# Shaping a minibinder for a SelT/SelW/SelH family protein

The target was a small protein of the SelT/SelW/SelH family. Its binding site spanned an exposed β-strand, the helix beside it and the nearby loops.

Target sequence: MGVNVRIVYCVPCGHLPTALELAKNLLSRYGQRLNKKFSVTLDTSDGGTFEVYIDGERIFSRHEARRFPTLDEIAEQVDKRLNG

Starting minibinder, 65 residues: MIKVEPEETPDGYVILRLYYVDEDGDESEQLSVLFRKEDEKEALRLFSKLVKELAEEQAEEEEQQ

The two are predicted to dock like this:
């Protein structure tokens, strides 16, 4: 049973570098040791959107938080699913 | 080991996929990136940097095994 983190980013806003940096840092922490049980997906959107979902549940929204997410807060949510 | 495969969709998007390949040759997708074709040059640059960094991290772990 694995964990998937989905990052939805605004294409015209130029948020791709931010989304990839978050993805890279998550893969560095979780991906190599959990290879078949951890994955990251980047999907496209618009309108200033930057959202993070874990297994379909939205755990972060830029519109609500008025900032980008930190690695630590996303990692905390990933740890909860992995540690169960 | 890390394997990368690009795929273009007919509606003007590109998907870049990164797989981890285990000792038995089994592949598991670890990253999927969807982006607009017009952003391809920047996306490939960023993705290539990401792949290089992850590959270097894997090599360091293998040295300790």

The binder's third strand paired with target Val40 and Leu42, while its helix lay against the target's helix. Each round mutated the running best, initially this design, and was compared with it. All structures and binding outcomes here were computed, not measured.

## Round 1

The Ser28→Asn + Asp39→Ser + Phe47→Asp change sharply decreased the binder's predicted affinity. Ser28 had rested against target Lys36, while Asp39 and Phe47 had grazed target Val11 and Leu20, respectively. The mutant could not be placed reliably. A charge replacing Phe47 may have disturbed the binder's hydrophobic packing.

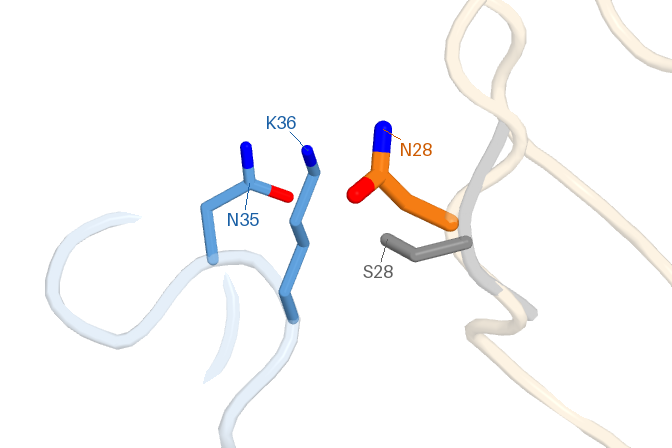
Ser28→Asn near target Asn35 and Lys36, with the old side chain gray, the new one orange and target residues blue. In every panel, a dashed line is a polar contact in that particular model; a bond that most other predictions lack is treated as absent in the text.

## Round 2

Leu54→Val + Glu61→Met was probably neutral for predicted binding. On the binder's helix, Leu54 had touched target Leu27 and hydrogen-bonded through its backbone to target Gln32. Valine did neither, but Met61 settled against that glutamine, perhaps compensating. Neither mutation was kept.

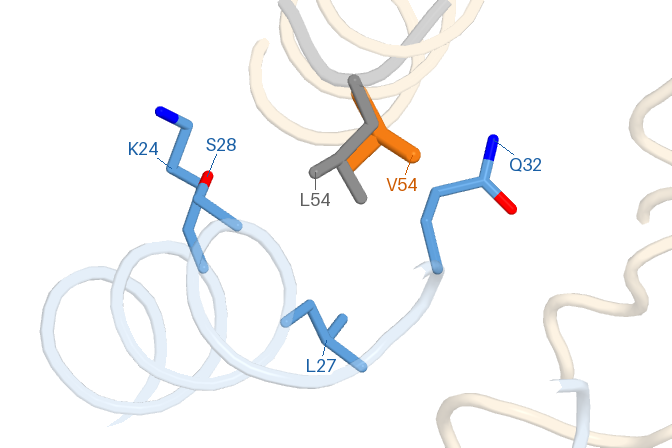
Leu54→Val beside target Lys24, Leu27, Ser28 and Gln32.

## Round 3

With Leu31→Lys + Leu34→Gln + Phe47→Val, predicted binding went down steeply. Binder Leu31 had nestled against target Leu27 and Val40, and binder Leu34 against target Thr44. No convincing complex emerged. Burying lysine among hydrophobic side chains is costly, making it a plausible culprit.

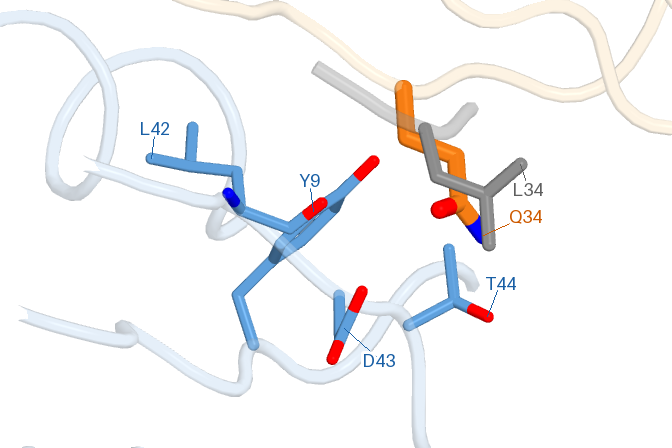
Leu34→Gln, overlaid on the earlier design's pose, near target Tyr9, Leu42, Asp43 and Thr44.

## Round 4

The Asp26→Glu + Gln30→Ile + Val33→Trp change greatly lowered modelled affinity. Asp26 had formed a salt bridge with target Lys36, Gln30 had hydrogen-bonded to the backbone of target Gly31, and Val33 had touched target Leu20 and Leu42. The mutant's placement was uncertain, but isoleucine cannot make that side-chain hydrogen bond, and tryptophan may have crowded the paired strands.

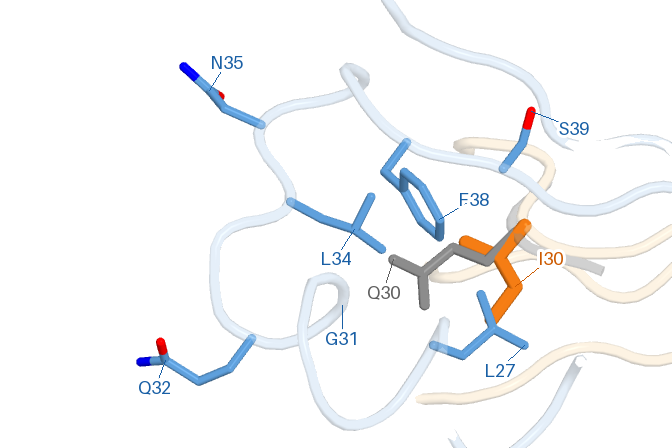
Gln30→Ile near target Gly31, Asn35 and Phe38.

## Round 5

Ser28→Trp + Leu46→Trp was predicted to make a worse binder. Trp28 lost serine's contact with target Lys36. Binder Leu46 had touched target Pro17 and Leu20, whereas tryptophan kept only Leu20. The large rings apparently fitted these surfaces less well.

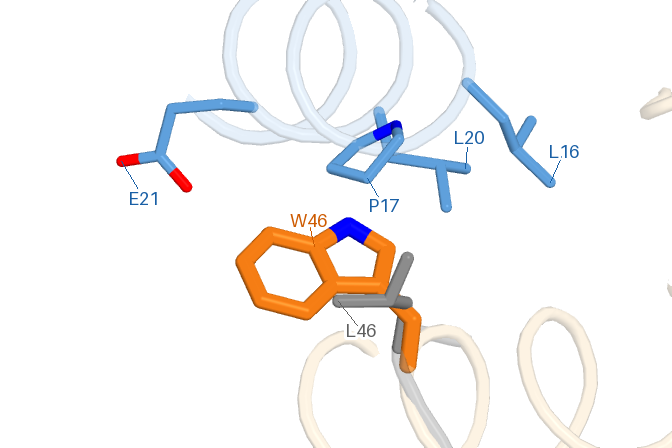
Leu46→Trp facing target Leu16, Pro17, Leu20 and Glu21.

## Round 6

With Gln30→Asn + Leu34→Met, predicted binding went up, and this design became the running best. The shorter Asn30 traded a hydrogen bond to the backbone of target Gly31 for bonds to the backbone of target Asn35 and Phe38, while staying paired with target Val40. Nearby, binder Tyr20 gained contact with target Gly31 and Gln32.

Met34 reproduced leucine's contacts with target Tyr9, Leu42 and Thr44. A better-placed amide at position 30 therefore seemed the likelier cause, though neither mutation was tested alone.

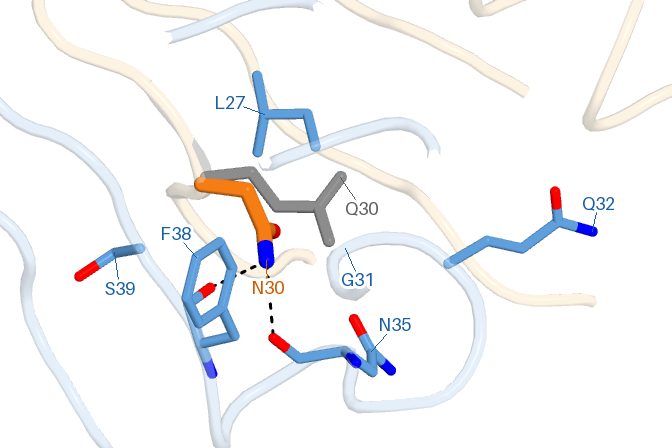
Gln30→Asn near target Gly31, Gln32, Asn35 and Phe38.

## Round 7

Within the binder's helix, Leu46→Phe + Phe47→Leu decreased predicted affinity. Phe46 kept target Leu20 but exchanged target Pro17 for Glu21 and Lys24, while Leu47 made no lasting contact. Binder Glu57 lost its salt bridge to target Lys24, and binder Tyr20 lost its new contacts. As in round 5, a ring seemed a poor substitute for Leu46.

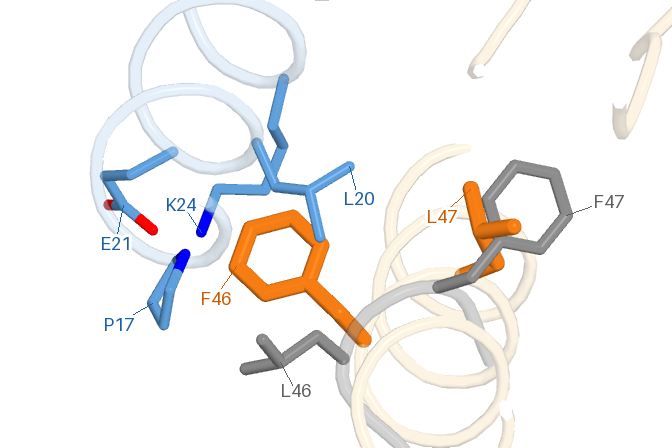
Leu46→Phe + Phe47→Leu opposite target Pro17, Leu20, Glu21 and Lys24.

## Round 8

Ser28→Asp + Ser32→Phe + Met34→Leu came out about neutral in the prediction and was not kept. Asp28 gave up the hydrogen bonds that serine now made to the backbone of target Asn35 and Lys36. Phe32 lay against target Thr41 as serine had, and Leu34 added contact with target Asp43. The strands stayed paired, which may explain the tolerance.

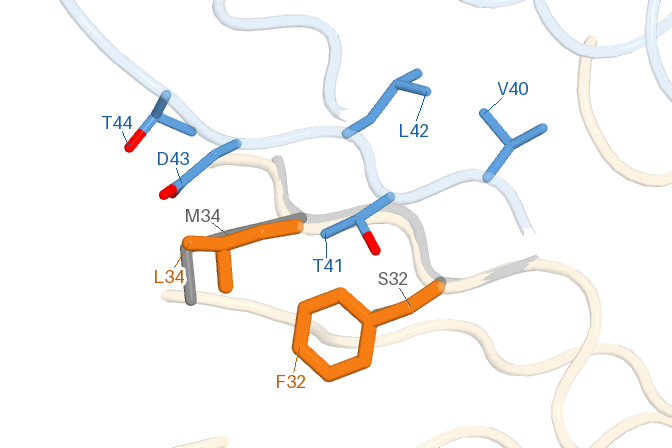
Met34→Leu + Ser32→Phe along target Val40 through Thr44.

## Round 9

With Ser32→Tyr + Val33→Trp + Met34→Asp, expected binding fell far. Tyr32 preserved serine's contacts, and Trp33 even added target Tyr9 and Leu16. However, Asp34 brought a negative charge close to target Asp43, and both it and binder Tyr13 lost target Thr44. Binder Arg36 also left target Val11. Repulsion, tryptophan's bulk or both may have loosened this end of the interface.

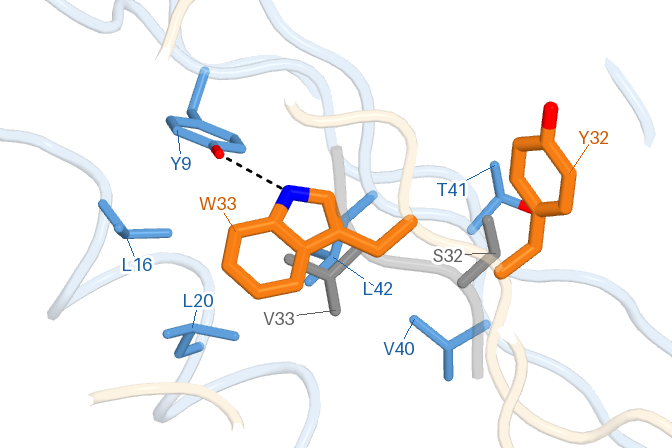
Val33→Trp + Ser32→Tyr near target Tyr9, Leu16, Leu20, Thr41 and Leu42.

## Round 10

The Leu31→Val + Glu61→Asp change greatly reduced computed affinity. Val31 still reached target Leu27 but no longer target Val40. Asp61 only brushed target Gln32, where glutamate had rested, and binder Tyr20 lost its hold on that loop. Valine was probably too short to fill leucine's hydrophobic space.

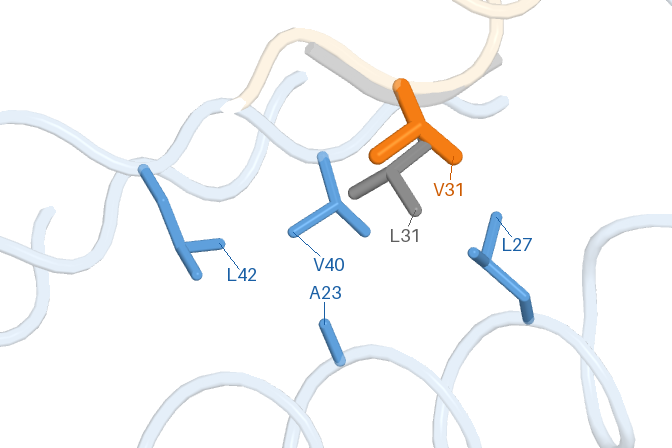
Leu31→Val among target Ala23, Leu27, Val40 and Leu42.

## Round 11

Ser28→Asp + Ser32→Gln + Glu53→Val was predicted to be roughly neutral, so the running best stood. Asp28 again lost serine's hydrogen bonds, while Gln32 maintained the strand pairing. Val53 still touched target Lys24, but that lysine's salt bridges to binder positions 53 and 57 disappeared. They were apparently dispensable in this combination.

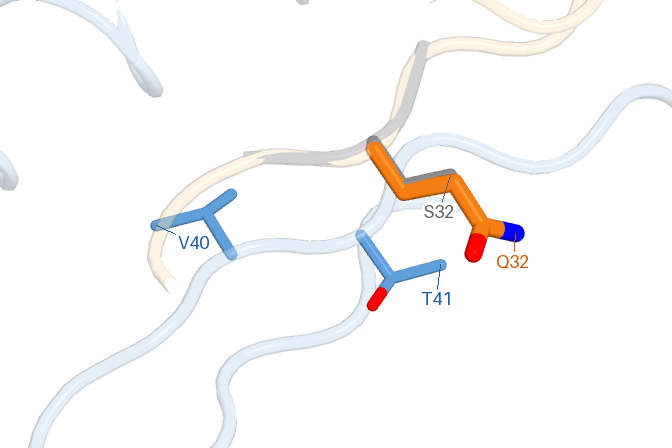
Ser32→Gln beside target Val40 and Thr41.

## Round 12

With Leu44→Val + Glu61→Ala, modelled binding stayed about level, and neither mutation was carried forward. Binder position 44 had no lasting target contact before or after. Ala61 mostly withdrew from target Gln32, suggesting that glutamate's contact there contributed little.

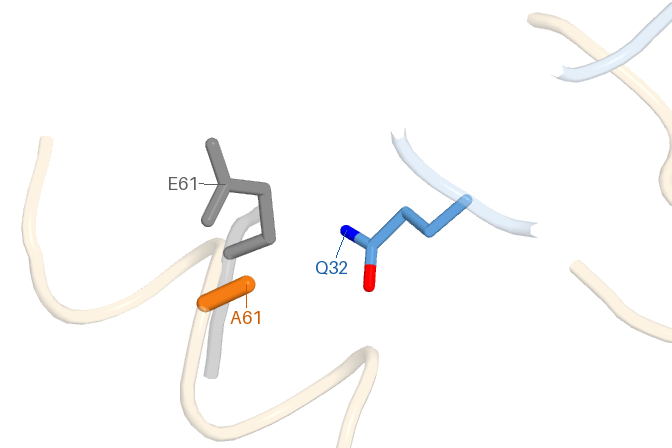
Glu61→Ala near target Gln32.

## Round 13

The Tyr20→Phe + Leu50→Pro + Glu53→Trp change cut predicted affinity severely. Phe20 lost target Gly31 and Gln32, Pro50 lost target Lys24, and Trp53 touched that lysine without a salt bridge. Further along the helix, binder Leu54 and Glu57 parted from target Leu27 and Ser28, respectively. Proline lacks the backbone hydrogen that a helix relies on, so it may have distorted this whole stretch.

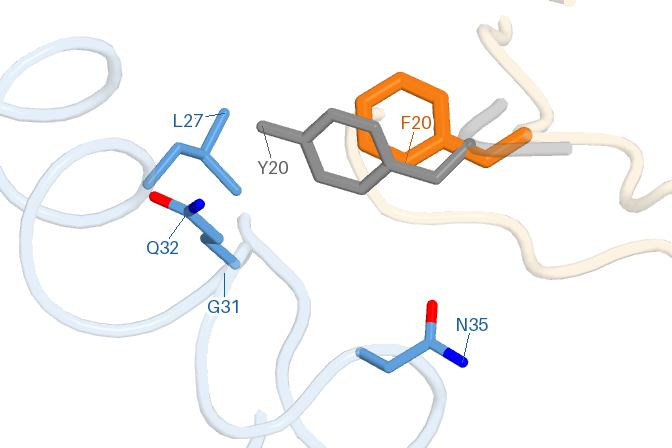
Tyr20→Phe near target Leu27, Gly31, Gln32 and Asn35.

## Round 14

Leu31→Val + Ser32→Ile was predicted to give a far worse binder. Leu31 had touched target Leu27 and Val40, and Ser32 target Thr41, but the mutant had no reliable placement to compare. The valine, shared with round 10, was the stronger suspect, since position 32 had tolerated other side chains.

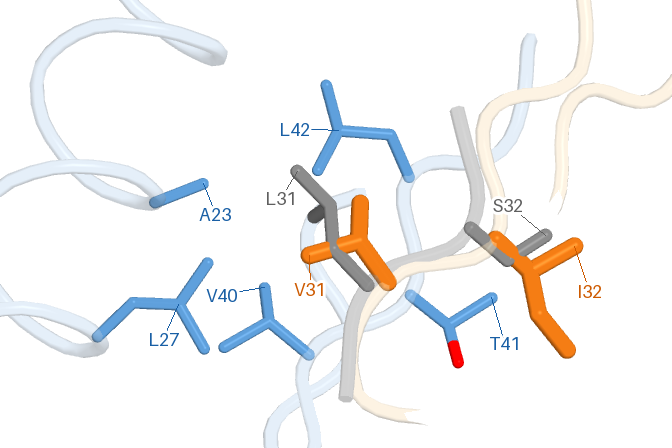
Ser32→Ile + Leu31→Val near target Leu27, Val40, Thr41 and Leu42.

## Round 15

With Tyr20→Phe + Ser32→Arg + Glu61→Ala, predicted binding rose, giving a new running best. Phe20 retained target Gly31 and Gln32, suggesting that their loss in round 13 depended on the accompanying mutations. Arg32 kept the strand pairing and the contact with target Thr41, while Ala61 let go of target Gln32. These contacts did not explain the gain.

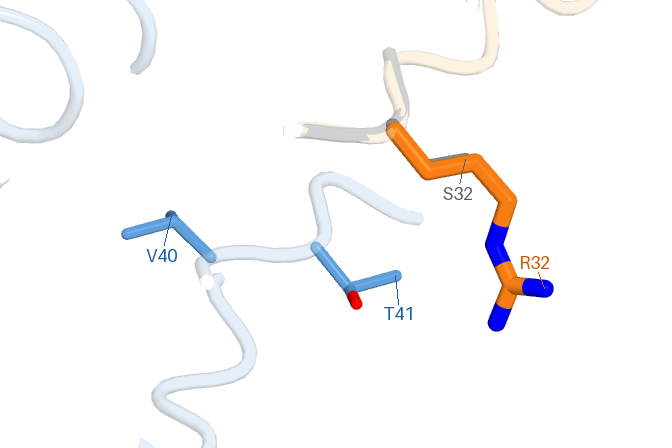
Ser32→Arg beside target Val40 and Thr41.

## Round 16

The Lys49→Arg + Glu53→Asp change left predicted affinity about the same and was not kept. Binder position 49 made no consistent target contact either way. The shorter Asp53 touched target Lys24 but lost the salt bridge, again suggesting that this charge pair mattered little.

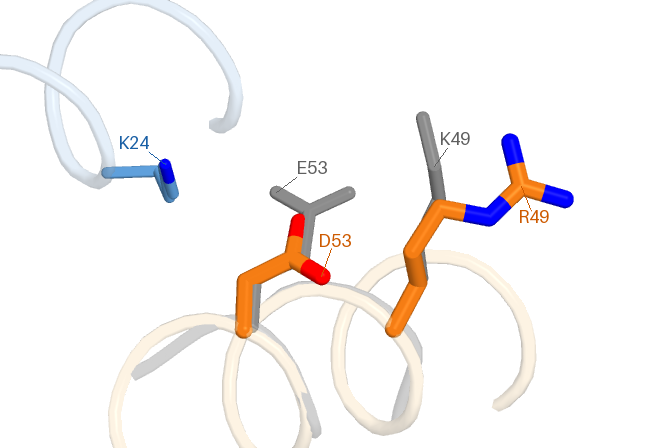
Glu53→Asp + Lys49→Arg with target Lys24.

## What this target wants from a binder

The overall best came from round 15 and carried Tyr20→Phe + Gln30→Asn + Ser32→Arg + Leu34→Met + Glu61→Ala. It was predicted to bind far better than the start, with a confidently modelled interface.

Final sequence: MIKVEPEETPDGYVILRLYFVDEDGDESENLRVMFRKEDEKEALRLFSKLVKELAEEQAEAEEQQ

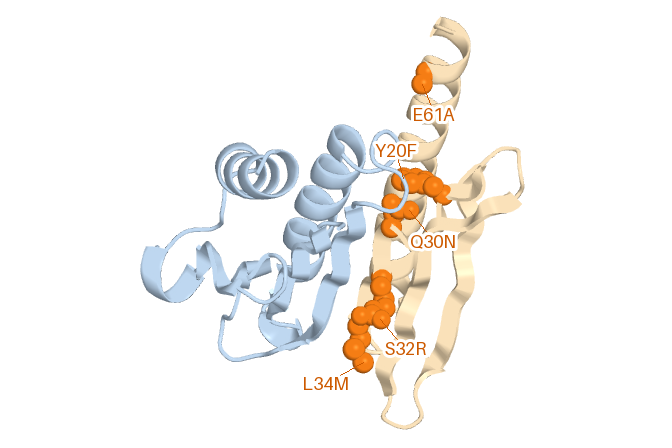
The final complex, with the target pale blue, the binder pale orange and side chains that differ from the start as orange spheres.

The predictions favored a binder strand, at positions 30 to 34, paired with the backbone of target Val40 and Leu42. Along it, they preferred a short amide at 30, leucine at 31 reaching target Leu27 and Val40, a compact valine at 33, and methionine or leucine at 34. Position 32 accepted varied side chains, with arginine in the best design.

Around that strand, they favored an aromatic ring at binder position 20 against target Gly31 and Gln32, and leucines at 46 and 50 against the target's helix. The salt bridges to target Lys24 and the side chain at binder position 61 appeared less important.

Because mutations always came in groups, the warnings are inferences. The predictions argued against shortening or charging binder Leu31, large rings at 33 or 46, an acid at 47 or beside target Asp43, and proline within the binder's helix.